# Residue swaps in an antibody Fv against a HicA family toxin

The target is a type II toxin-antitoxin system HicA family toxin from Cyanophyceae.

Target sequence: MPKKIRELKAILLKAGFICEPGKGSHTKWSHPLLLGKLTLSGQDGADAKPYQEKDVTMALKTLVKRKSEEGIE

Starting Fv, numbered sequentially along each chain: VH: EVQLLESGGGLVQPGGSLRLSCAASGITLRKYAMLYWVRQAPGKGLEWIGSILNGRRSTTYYADSAKGRFTISRDNSKNTLYLQMNSLRAEDTAVYYCARSLKDIPYIFGLWGQGTLVTVSS VL: DIQMTQSPSSLSASVGDRVTITCQASESGAYNTLAWYQQKPGKAPKLLIYRVSDLESGVPSRFSGSGSGTDFTLTISSLQPEDFATYYCQQLYTSSSYRYTFGGGTKVEIK

In silico complex, binder last:
């Protein structure tokens, strides 16, 4: 069952990502330990697409790796 | 138990320099992604001075009021954050606080030290 | 530059009163980065609320936060004597430069 866009946003917020407005329905997500930004599109009530779920999962995995490399839990 | 303790404040003449230290106990500063300096002039509000990102590059960020005159650094082996202040002016008179982020939220001032007073006066 | 205007700059209220403090930014900052801090005389600030409305551990439930965009509110539902303090809002302006702006503060005095 796909997650809603709002659920992906909640996951990112809990992980400490910073949300800024993008164009249209897009939001931009950054974290000080990560170099790139993640873009999410779609209304909060919409189902996330598989690539959006994968993008969030990959961002979280990268964050865990960077925290481990820097001695941050 | 868990605390941040600033030191190195005092009286200095305009144009002078001071180095502030912020020693942590009960926690390891390296475990927090962002560390901060914030000041408060007597009877005034809070002003963010700068930040340092924990990481190999130790990227620093400065408020316009500090840029070019103040330098933030840290020594993880001593569990200590530093603020080097040069070319001090009367308007730099303030209590200086160090702070660290919340563990999972790197843009909130989660724990503050007690502050150290810097007075810039002839 | 971002301006964070707090209103009122000071107030006097009785124990038990509902107190509302507002914070208005001159432009939108990063979403959900607004925090509130309490500072008692002679002490360092203490985090009360982060991400607009999330209470920090140990903060009494009489404190609440709300708002969005450029307008934010801290509410104390029933003022207590220990709430005599100055309150500051704070927001991250942009993640690319990590600039932080505090409001000017609201001093709460108990009658």
């Amino acid at each position: 069952m796909p997650k809603k866009i709002r659920e992906l946003k909640a996951i990112l917020l809990k992980a400490g990502f910073i949300c800024e407005p993008g164009k249209g329905s897009h939001t931009k997500w950054s974290h000080p330990l990560l170099l790139g930004k993640l873009t999410l599109s779609g209304q909060d009530g919409a189902d996330a697409k598989p690539y959006q779920e994968k993008d969030v999962t990959m961002a979280l995995k990268t964050l865990v790796k960077r925290k481990s490399e820097e001695g941050i839990e | 138990e868990v605390q941040l303790l600033e030191s190195g404040g005092g009286l200095v003449q305009p144009g002078g320099s001071l180095r502030l230290s912020c020693a942590a106990s009960g926690i390891t500063l390296r475990k927090y992604a962002m560390l901060y300096w914030v000041r408060q002039a007597p009877g005034k509000g809070l002003e963010w001075i700068g930040s340092i990102l924990n990481g190999r590059r130790s990227t620093t960020y400065y408020a316009d009021s500090a840029k070019g005159r103040f330098t933030i650094s840290r020594d993880n082996s001593k569990n200590t954050l530093y603020l080097q202040m040069n070319s001090l002016r009367a308007e730099d008179t303030a209590v200086y606080y160090c702070a660290r982020s919340l563990k999972d939220i790197p843009y909130i001032f989660g724990l503050w030290g007690q502050g150290t007073l810097v007075t810039v006066s002839s | 530059d971002i301006q964070m205007t707090q209103s009122p700059s000071s107030l006097s209220a009785s124990v038990g009163d509902r107190v509302t403090i507002t914070c208005q930014a001159s432009e939108s900052g990063a979403y959900n980065t607004l925090a509130w801090y309490q500072q008692k005389p002679g002490k360092a600030p203490k985090l009360l609320i982060y991400r607009v409305s999330d209470l920090e551990s140990g903060v009494p439930s009489r404190f609440s936060g709300s708002g969005s965009g450029t307008d934010f509110t801290l509410t104390i539902s029933s003022l207590q004597p220990e709430d005599f303090a100055t309150y500051y809002c704070q927001q991250l302006y942009t993640s690319s430069s990590y600039r932080y702006t505090f409001g000017g503060g609201t001093k709460v005095e108990i009658k």

All structures and binding effects described here are computed predictions, and none has been measured.

## Trial 1: heavy-chain L53F and light-chain Y93D

Heavy-chain Leu53 in CDR-H2 rests against target Pro32 and Leu33, while light-chain Tyr93 in CDR-L3 has no lasting contact. The double swap is a poorer predicted binder and is dropped.

Phe53 keeps only Leu33, and heavy-chain Met34 and light-chain Tyr98 also lose Pro32. The ring may be too bulky for this cluster, although the new aspartate could share the blame.

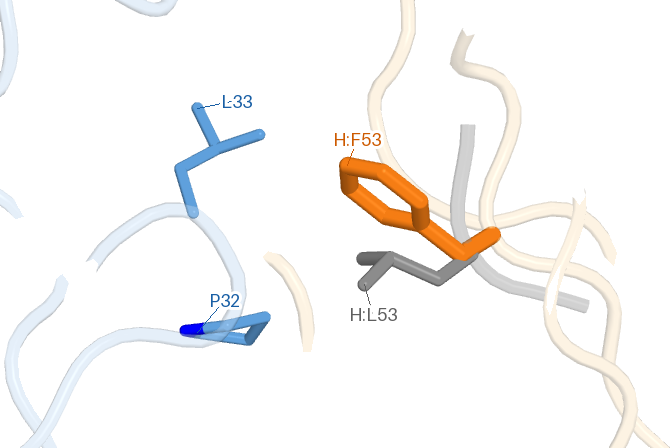
Heavy-chain L53F beside target Pro32 and Leu33, with the old side chain gray, the new one orange and target residues blue. These views use one predicted model apiece and draw its polar contacts as dashes; the text goes by what most predictions agree on, which may be fewer bonds.

## Trial 2: heavy-chain I105L

Ile105 in CDR-H3 only grazes target Gly16. Leucine is predicted to weaken binding, so isoleucine stays.

Leu105 brushes target Leu13, Lys14 and Gly16 without settling against any, and light-chain Tyr31 loses its contact with target Glu20. Moving the side chain's branch point apparently buys no useful packing.

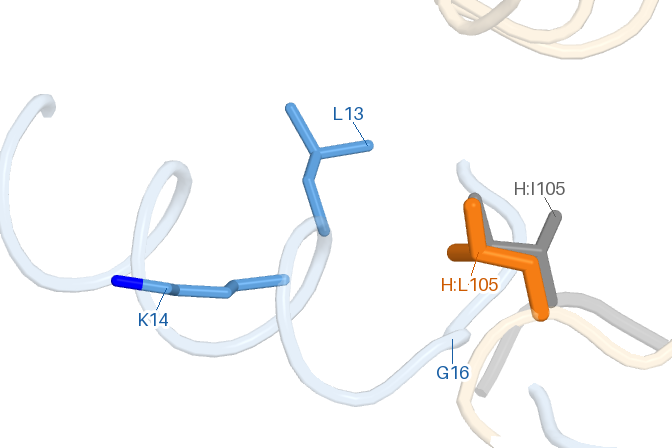
Heavy-chain I105L with target Leu13, Lys14 and Gly16.

## Trial 3: light-chain Y31M and L92R

Tyr31 in CDR-L1 forms a backbone-to-backbone hydrogen bond with target Cys19 and lies across Cys19, Glu20 and Pro21. Leu92 in CDR-L3 meets target Ile18. The result is a large predicted loss, and neither swap is kept.

Met31 retains the backbone bond but loses Glu20. Arg92 still reaches Ile18, while light-chain Tyr98 no longer does. Removing a broad ring and putting a charge against a hydrophobic residue are both plausible costs.

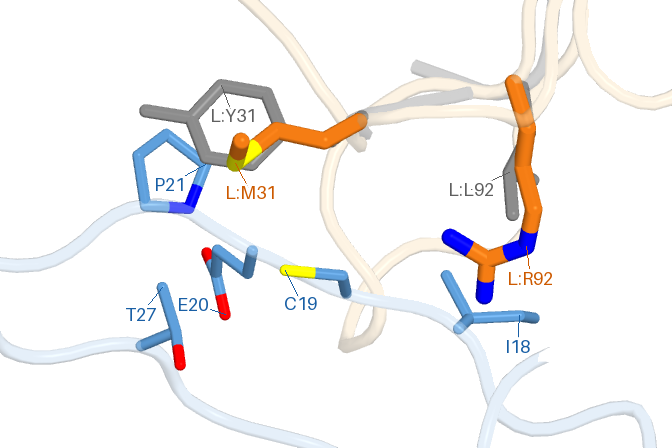
Light-chain Y31M and L92R around target Ile18, Cys19, Glu20 and Pro21.

## Trial 4: heavy-chain D104T

Asp104 in CDR-H3 forms a salt bridge with target Lys67. With threonine, predicted affinity increases, and this becomes the working design.

Thr104 gives up the bridge and lightly touches target Lys14, Ala15, Gly16 and Lys67. Heavy-chain Lys31 gains a backbone hydrogen bond with target Glu73. Perhaps stripping water from the aspartate costs more than its salt bridge repays.

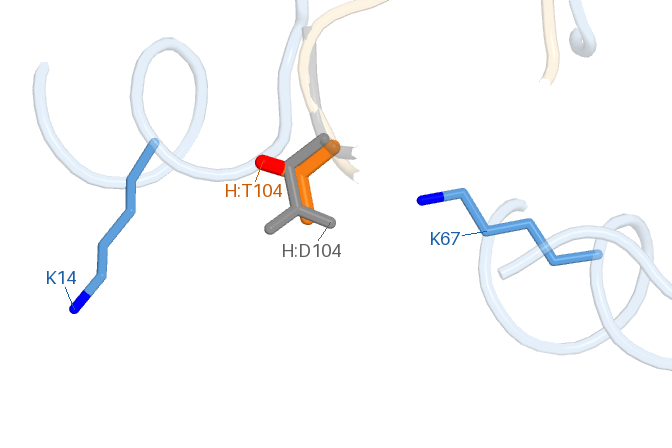
Heavy-chain D104T with target Lys14 and Lys67.

## Trial 5: light-chain Y31R

Arginine replaces the tyrosine covering target Cys19, Glu20 and Pro21. The variant is expected to be a weaker binder and is set aside.

Arg31 holds the backbone bond but packs against Cys19 alone, and light-chain Ser95 loses its hydrogen bonds to Glu20. A flexible, charged side chain probably covers this strand less well than a flat ring.

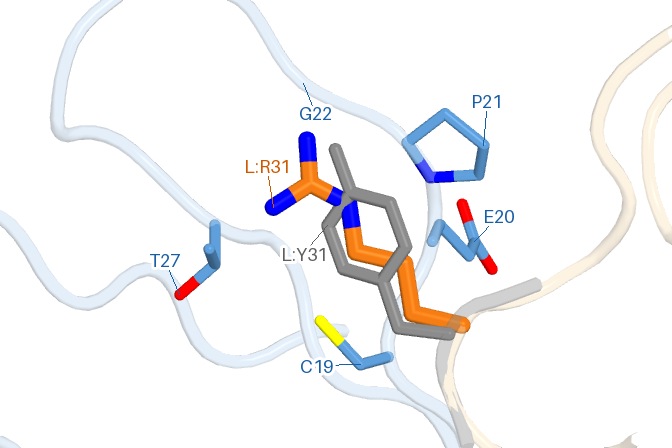
Light-chain Y31R near target Cys19, Glu20 and Pro21.

## Trial 6: heavy-chain R56H

Arg56 in CDR-H2 hydrogen-bonds through its backbone to target Glu70. Predicted binding is essentially unchanged, and arginine remains.

His56 preserves that bond and adds one from its side chain to Glu70. The addition may do little more than replace a bond to water.

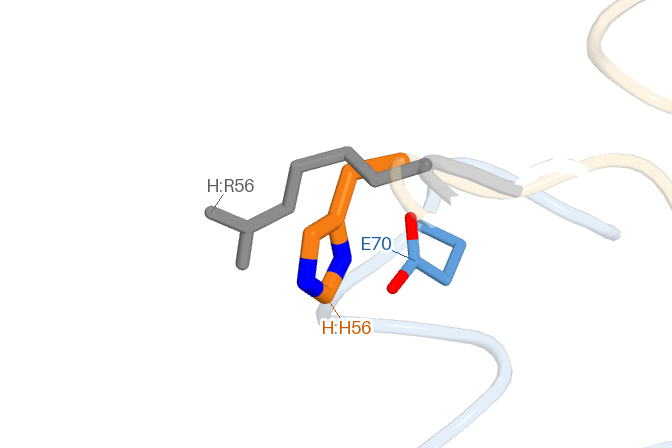
Heavy-chain R56H beside target Glu70.

## Trial 7: heavy-chain Y107F and light-chain Y93S

Heavy-chain Tyr107 in CDR-H3 sits against target Ile18, and light-chain Tyr93 now just reaches target Glu20. Predicted affinity decreases, so both tyrosines stay.

Phe107 maintains the Ile18 contact, while Ser93 has no persistent partner on the target. These small differences do not reveal which swap is responsible.

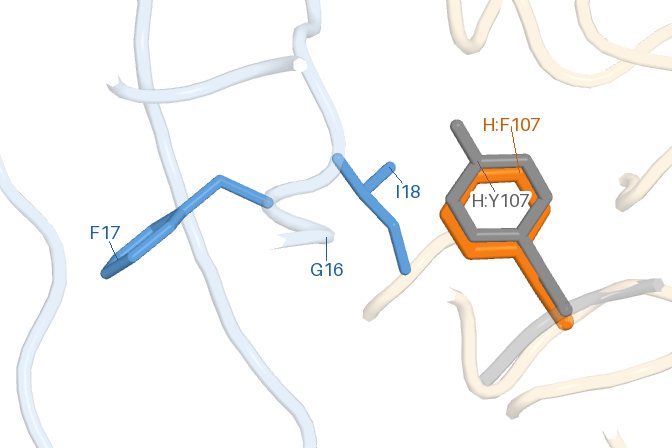
Heavy-chain Y107F with target Gly16, Phe17 and Ile18.

## Trial 8: heavy-chain L53V and light-chain N32G

Heavy-chain Leu53 contacts target Pro32 and Leu33, and light-chain Asn32 in CDR-L1 skims target Leu13. The pair leaves predicted affinity about level and is not adopted.

Val53 keeps only Pro32, Gly32 makes no stable contact, and light-chain Ser95 loses its bonds to target Glu20. In possible compensation, heavy-chain Ala33 picks up Leu33 and light-chain Tyr98 hydrogen-bonds to target Ser30.

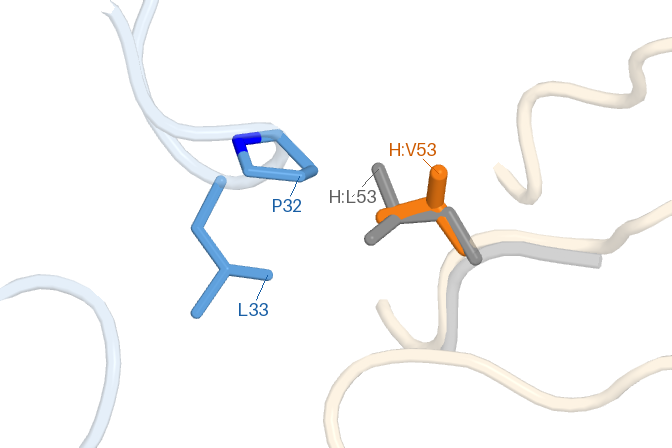
Heavy-chain L53V beside target Pro32 and Leu33.

## Trial 9: heavy-chain R30K

Arg30 in CDR-H1 makes glancing contact with target Glu70, Gly71 and Ile72. Lysine is predicted to bind about equally well, and the working design is unchanged.

Lys30 has the same faint contacts and the same charge, which suggests that this peripheral position accepts either basic residue.

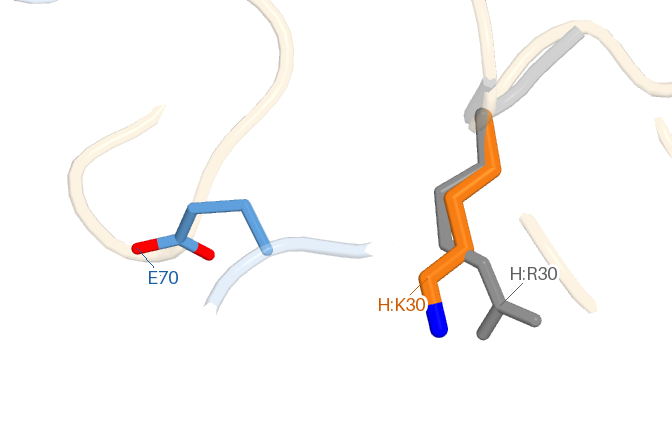
Heavy-chain R30K near target Glu70.

## Trial 10: heavy-chain Y107F

Here the only change is removal of the hydroxyl from Tyr107, which leans on target Ile18. This gives a poorer predicted binder, which is discarded.

Phe107 still meets Ile18, so the contacts do not explain the loss. The hydroxyl seems to matter, and its removal could account for trial 7 without any contribution from light-chain Y93S.

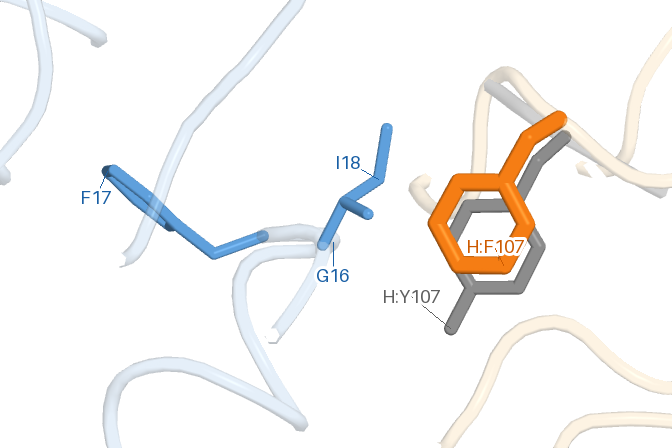
Heavy-chain Y107F alongside target Gly16, Phe17 and Ile18.

## Trial 11: light-chain R51L and T94S

Arg51 in CDR-L2 donates a hydrogen bond to the backbone of target Leu13, and Thr94 in CDR-L3 bonds to target Glu20. The predicted effect is neutral, and neither swap carries forward.

Ser94 keeps the Glu20 bond, but Leu51 merely brushes target Leu13 and Lys14. Two new interactions may offset this: light-chain Asp54 forms a salt bridge with Lys14, and heavy-chain Tyr107 bonds to the backbone of target Phe17.

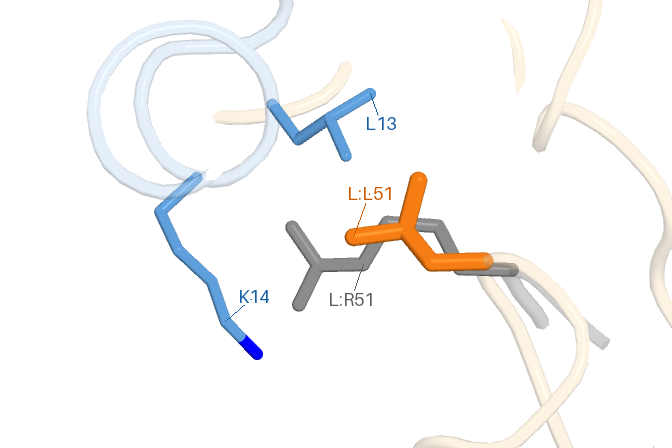
Light-chain R51L with target Leu13 and Lys14.

## Trial 12: heavy-chain I105L and light-chain A30L

Heavy-chain Ile105 grazes target Gly16, while light-chain Ala30 in CDR-L1 lies loosely beside target Ile18, Cys19 and Glu20. Together the swaps bring a predicted loss and are dropped.

Leu30 packs against Ile18 and Glu20, but Leu105 remains loosely engaged and light-chain Ser95 loses its backbone bond to Glu20. Since I105L is unfavorable alone, the effect of A30L is unresolved.

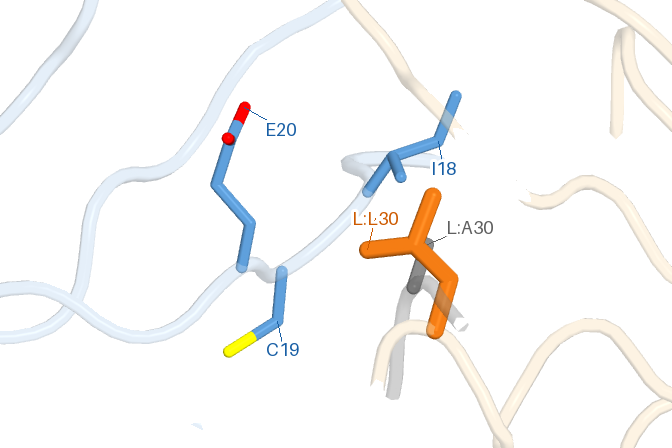
Light-chain A30L beside target Ile18, Cys19 and Glu20.

## Trial 13: light-chain Y93H

Tyr93 has only marginal contact with target Glu20. Histidine is predicted to weaken binding and is not kept.

His93 makes no sustained contact, and light-chain Ser95 loses both hydrogen bonds to Glu20. The same bonds disappear without a net penalty in trial 8, so they may not be the whole explanation. Tyrosine might help hold CDR-L3 in shape.

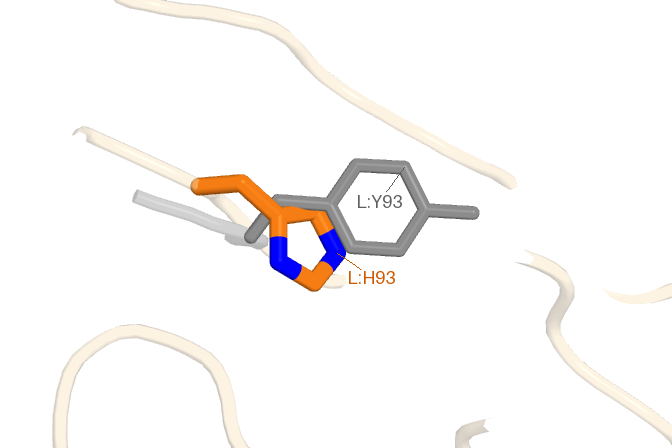
Light-chain Y93H, with no target residue close enough to draw.

## Trial 14: light-chain Y31L and S95I

Tyr31 spans target Cys19 through Pro21. Ser95 in CDR-L3 touches target Ile18 and hydrogen-bonds to Glu20 and Ser30. Predicted affinity decreases, leaving the working design as it is.

Leu31 keeps the Cys19 backbone bond but loses Glu20, as methionine and arginine do. Ile95 packs against Ile18 and Glu20 without serine's hydrogen bonds. Either swap could contribute.

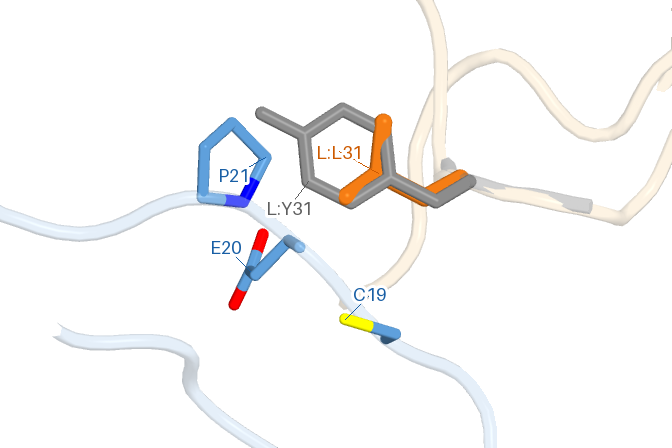
Light-chain Y31L with target Cys19, Glu20 and Pro21.

## Trial 15: light-chain A30K and Y93R

Ala30 lightly touches target Ile18, Cys19 and Glu20, and Tyr93 skims Glu20. This variant is expected to be a much weaker binder and is rejected.

Its position on the target cannot be modelled reliably, so the new contacts are unknown. Two long, positive side chains may crowd these loops despite the nearby glutamate, but that is speculation.

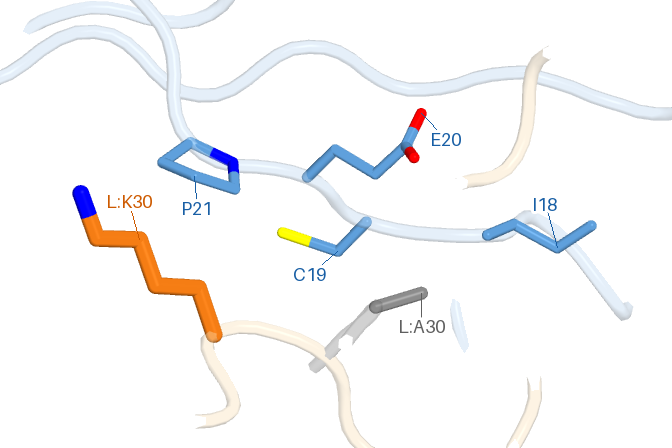
Light-chain A30K laid onto the working design's pose, with target Ile18, Cys19, Glu20 and Pro21.

## Trial 16: heavy-chain G55N and P106W

Gly55 in CDR-H2 is just within reach of target Glu70. Pro106 in CDR-H3 nestles against target Gly16, His31 and Pro32. The pair yields a better predicted binder, and both swaps join D104T in the working design.

Trp106 hydrogen-bonds to the Gly16 backbone and packs against target Ile18, His31 and Pro32, while heavy-chain Thr104 settles onto target Ala15. Asn55 only brushes target Leu33 and Glu70. Tryptophan offers a broad surface and an NH donor that proline lacks, which may explain the gain, though neither swap is tested alone.

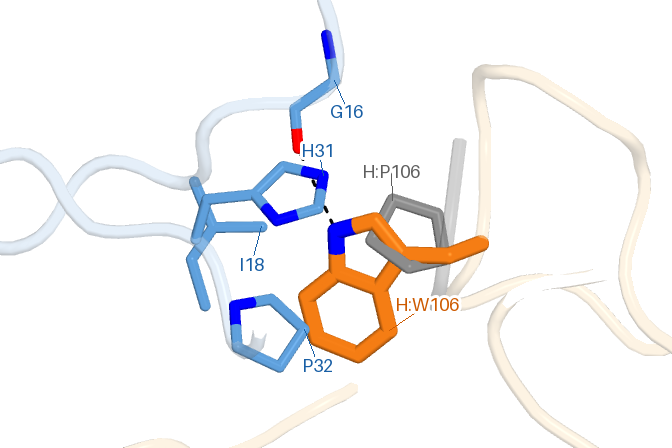
Heavy-chain P106W among target Gly16, Ile18, His31 and Pro32.

## Trial 17: light-chain Y98W

Tyr98 in CDR-L3 touches both target Ile18 and Pro32. Predicted affinity hardly moves, so tyrosine stays.

Trp98 retains Ile18 but loses Pro32, while light-chain Thr94 gains packing against target Glu20. The larger ring appears to redistribute contact without a net benefit.

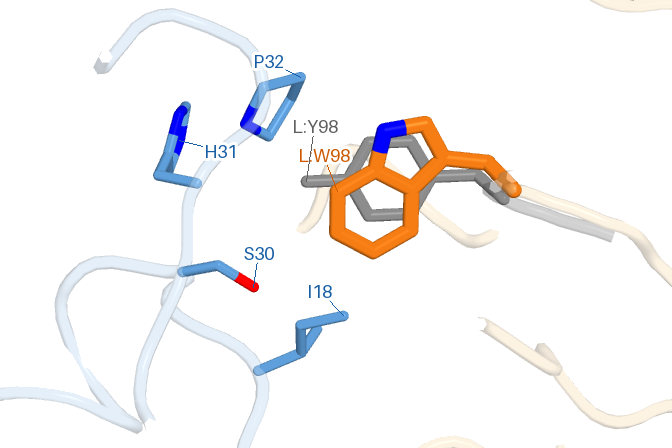
Light-chain Y98W with target Ile18, Ser30, His31 and Pro32.

## Trial 18: heavy-chain I105F

Ile105 now makes faint contact with target Leu13 and Gly16. Phenylalanine is predicted to strengthen binding and enters the working design.

Phe105 packs against target Lys14, plausibly along the lysine's hydrocarbon stem. A ring may fill space that isoleucine and leucine cannot, although the leucine trials lack the neighboring heavy-chain Trp106.

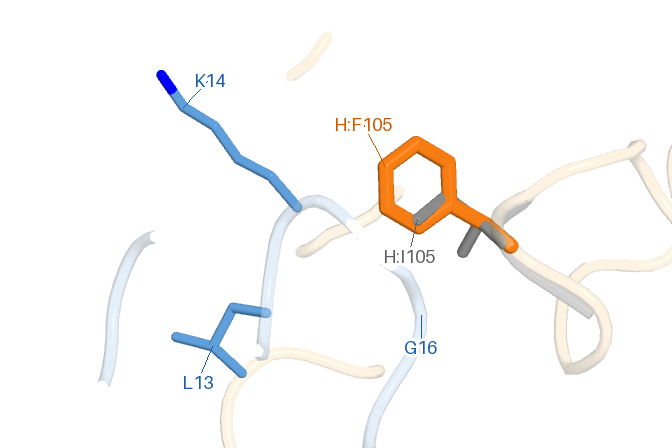
Heavy-chain I105F beside target Leu13, Lys14 and Gly16.

## The final design: heavy-chain G55N, D104T, I105F and P106W

The best design overall carries these four swaps and the original light chain. It is a far better predicted binder than the starting Fv, and its interface is modelled with confidence.

Final sequence: VH: EVQLLESGGGLVQPGGSLRLSCAASGITLRKYAMLYWVRQAPGKGLEWIGSILNNRRSTTYYADSAKGRFTISRDNSKNTLYLQMNSLRAEDTAVYYCARSLKTFWYIFGLWGQGTLVTVSS VL: DIQMTQSPSSLSASVGDRVTITCQASESGAYNTLAWYQQKPGKAPKLLIYRVSDLESGVPSRFSGSGSGTDFTLTISSLQPEDFATYYCQQLYTSSSYRYTFGGGTKVEIK

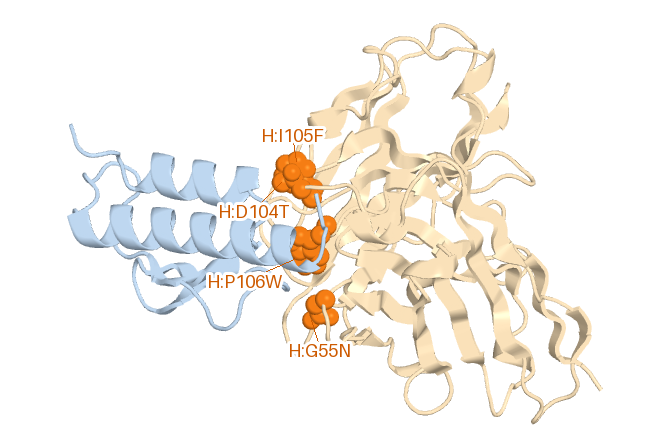
The whole final complex, with the target pale blue, the binder pale orange and side chains that differ from the start as orange spheres.

## What this target wants from a binder

The predictions favor a largely aromatic CDR-H3 tip over target Lys14, Ala15, Gly16, Ile18, His31 and Pro32. On the heavy chain, that means neutral threonine at 104, phenylalanine at 105, tryptophan at 106 (tested only with Asn55) and tyrosine, hydroxyl included, at 107.

Around that tip, the modelled interface relies on hydrophobic side chains. Heavy-chain Met34 and Leu53 and light-chain Tyr98 meet target Pro32, while light-chain Ala30 and Leu92 meet target Ile18. Positive charge has a place at the target's C-terminus, where heavy-chain Lys31 and Lys103 form salt bridges with Glu73.

The predictions also favor keeping light-chain Tyr31 and Tyr93, since every variant replacing either fares worse. They disfavor leucine at heavy-chain 105 and, on evidence from paired swaps, phenylalanine at heavy-chain 53. Variants that add long, positive side chains to the light-chain loops facing target Ile18 through Glu20 all lose predicted affinity, including the two largest losses. Extra hydrogen bonds or salt bridges alone are a poor guide here, as the predicted gains mostly accompany closer packing by uncharged side chains.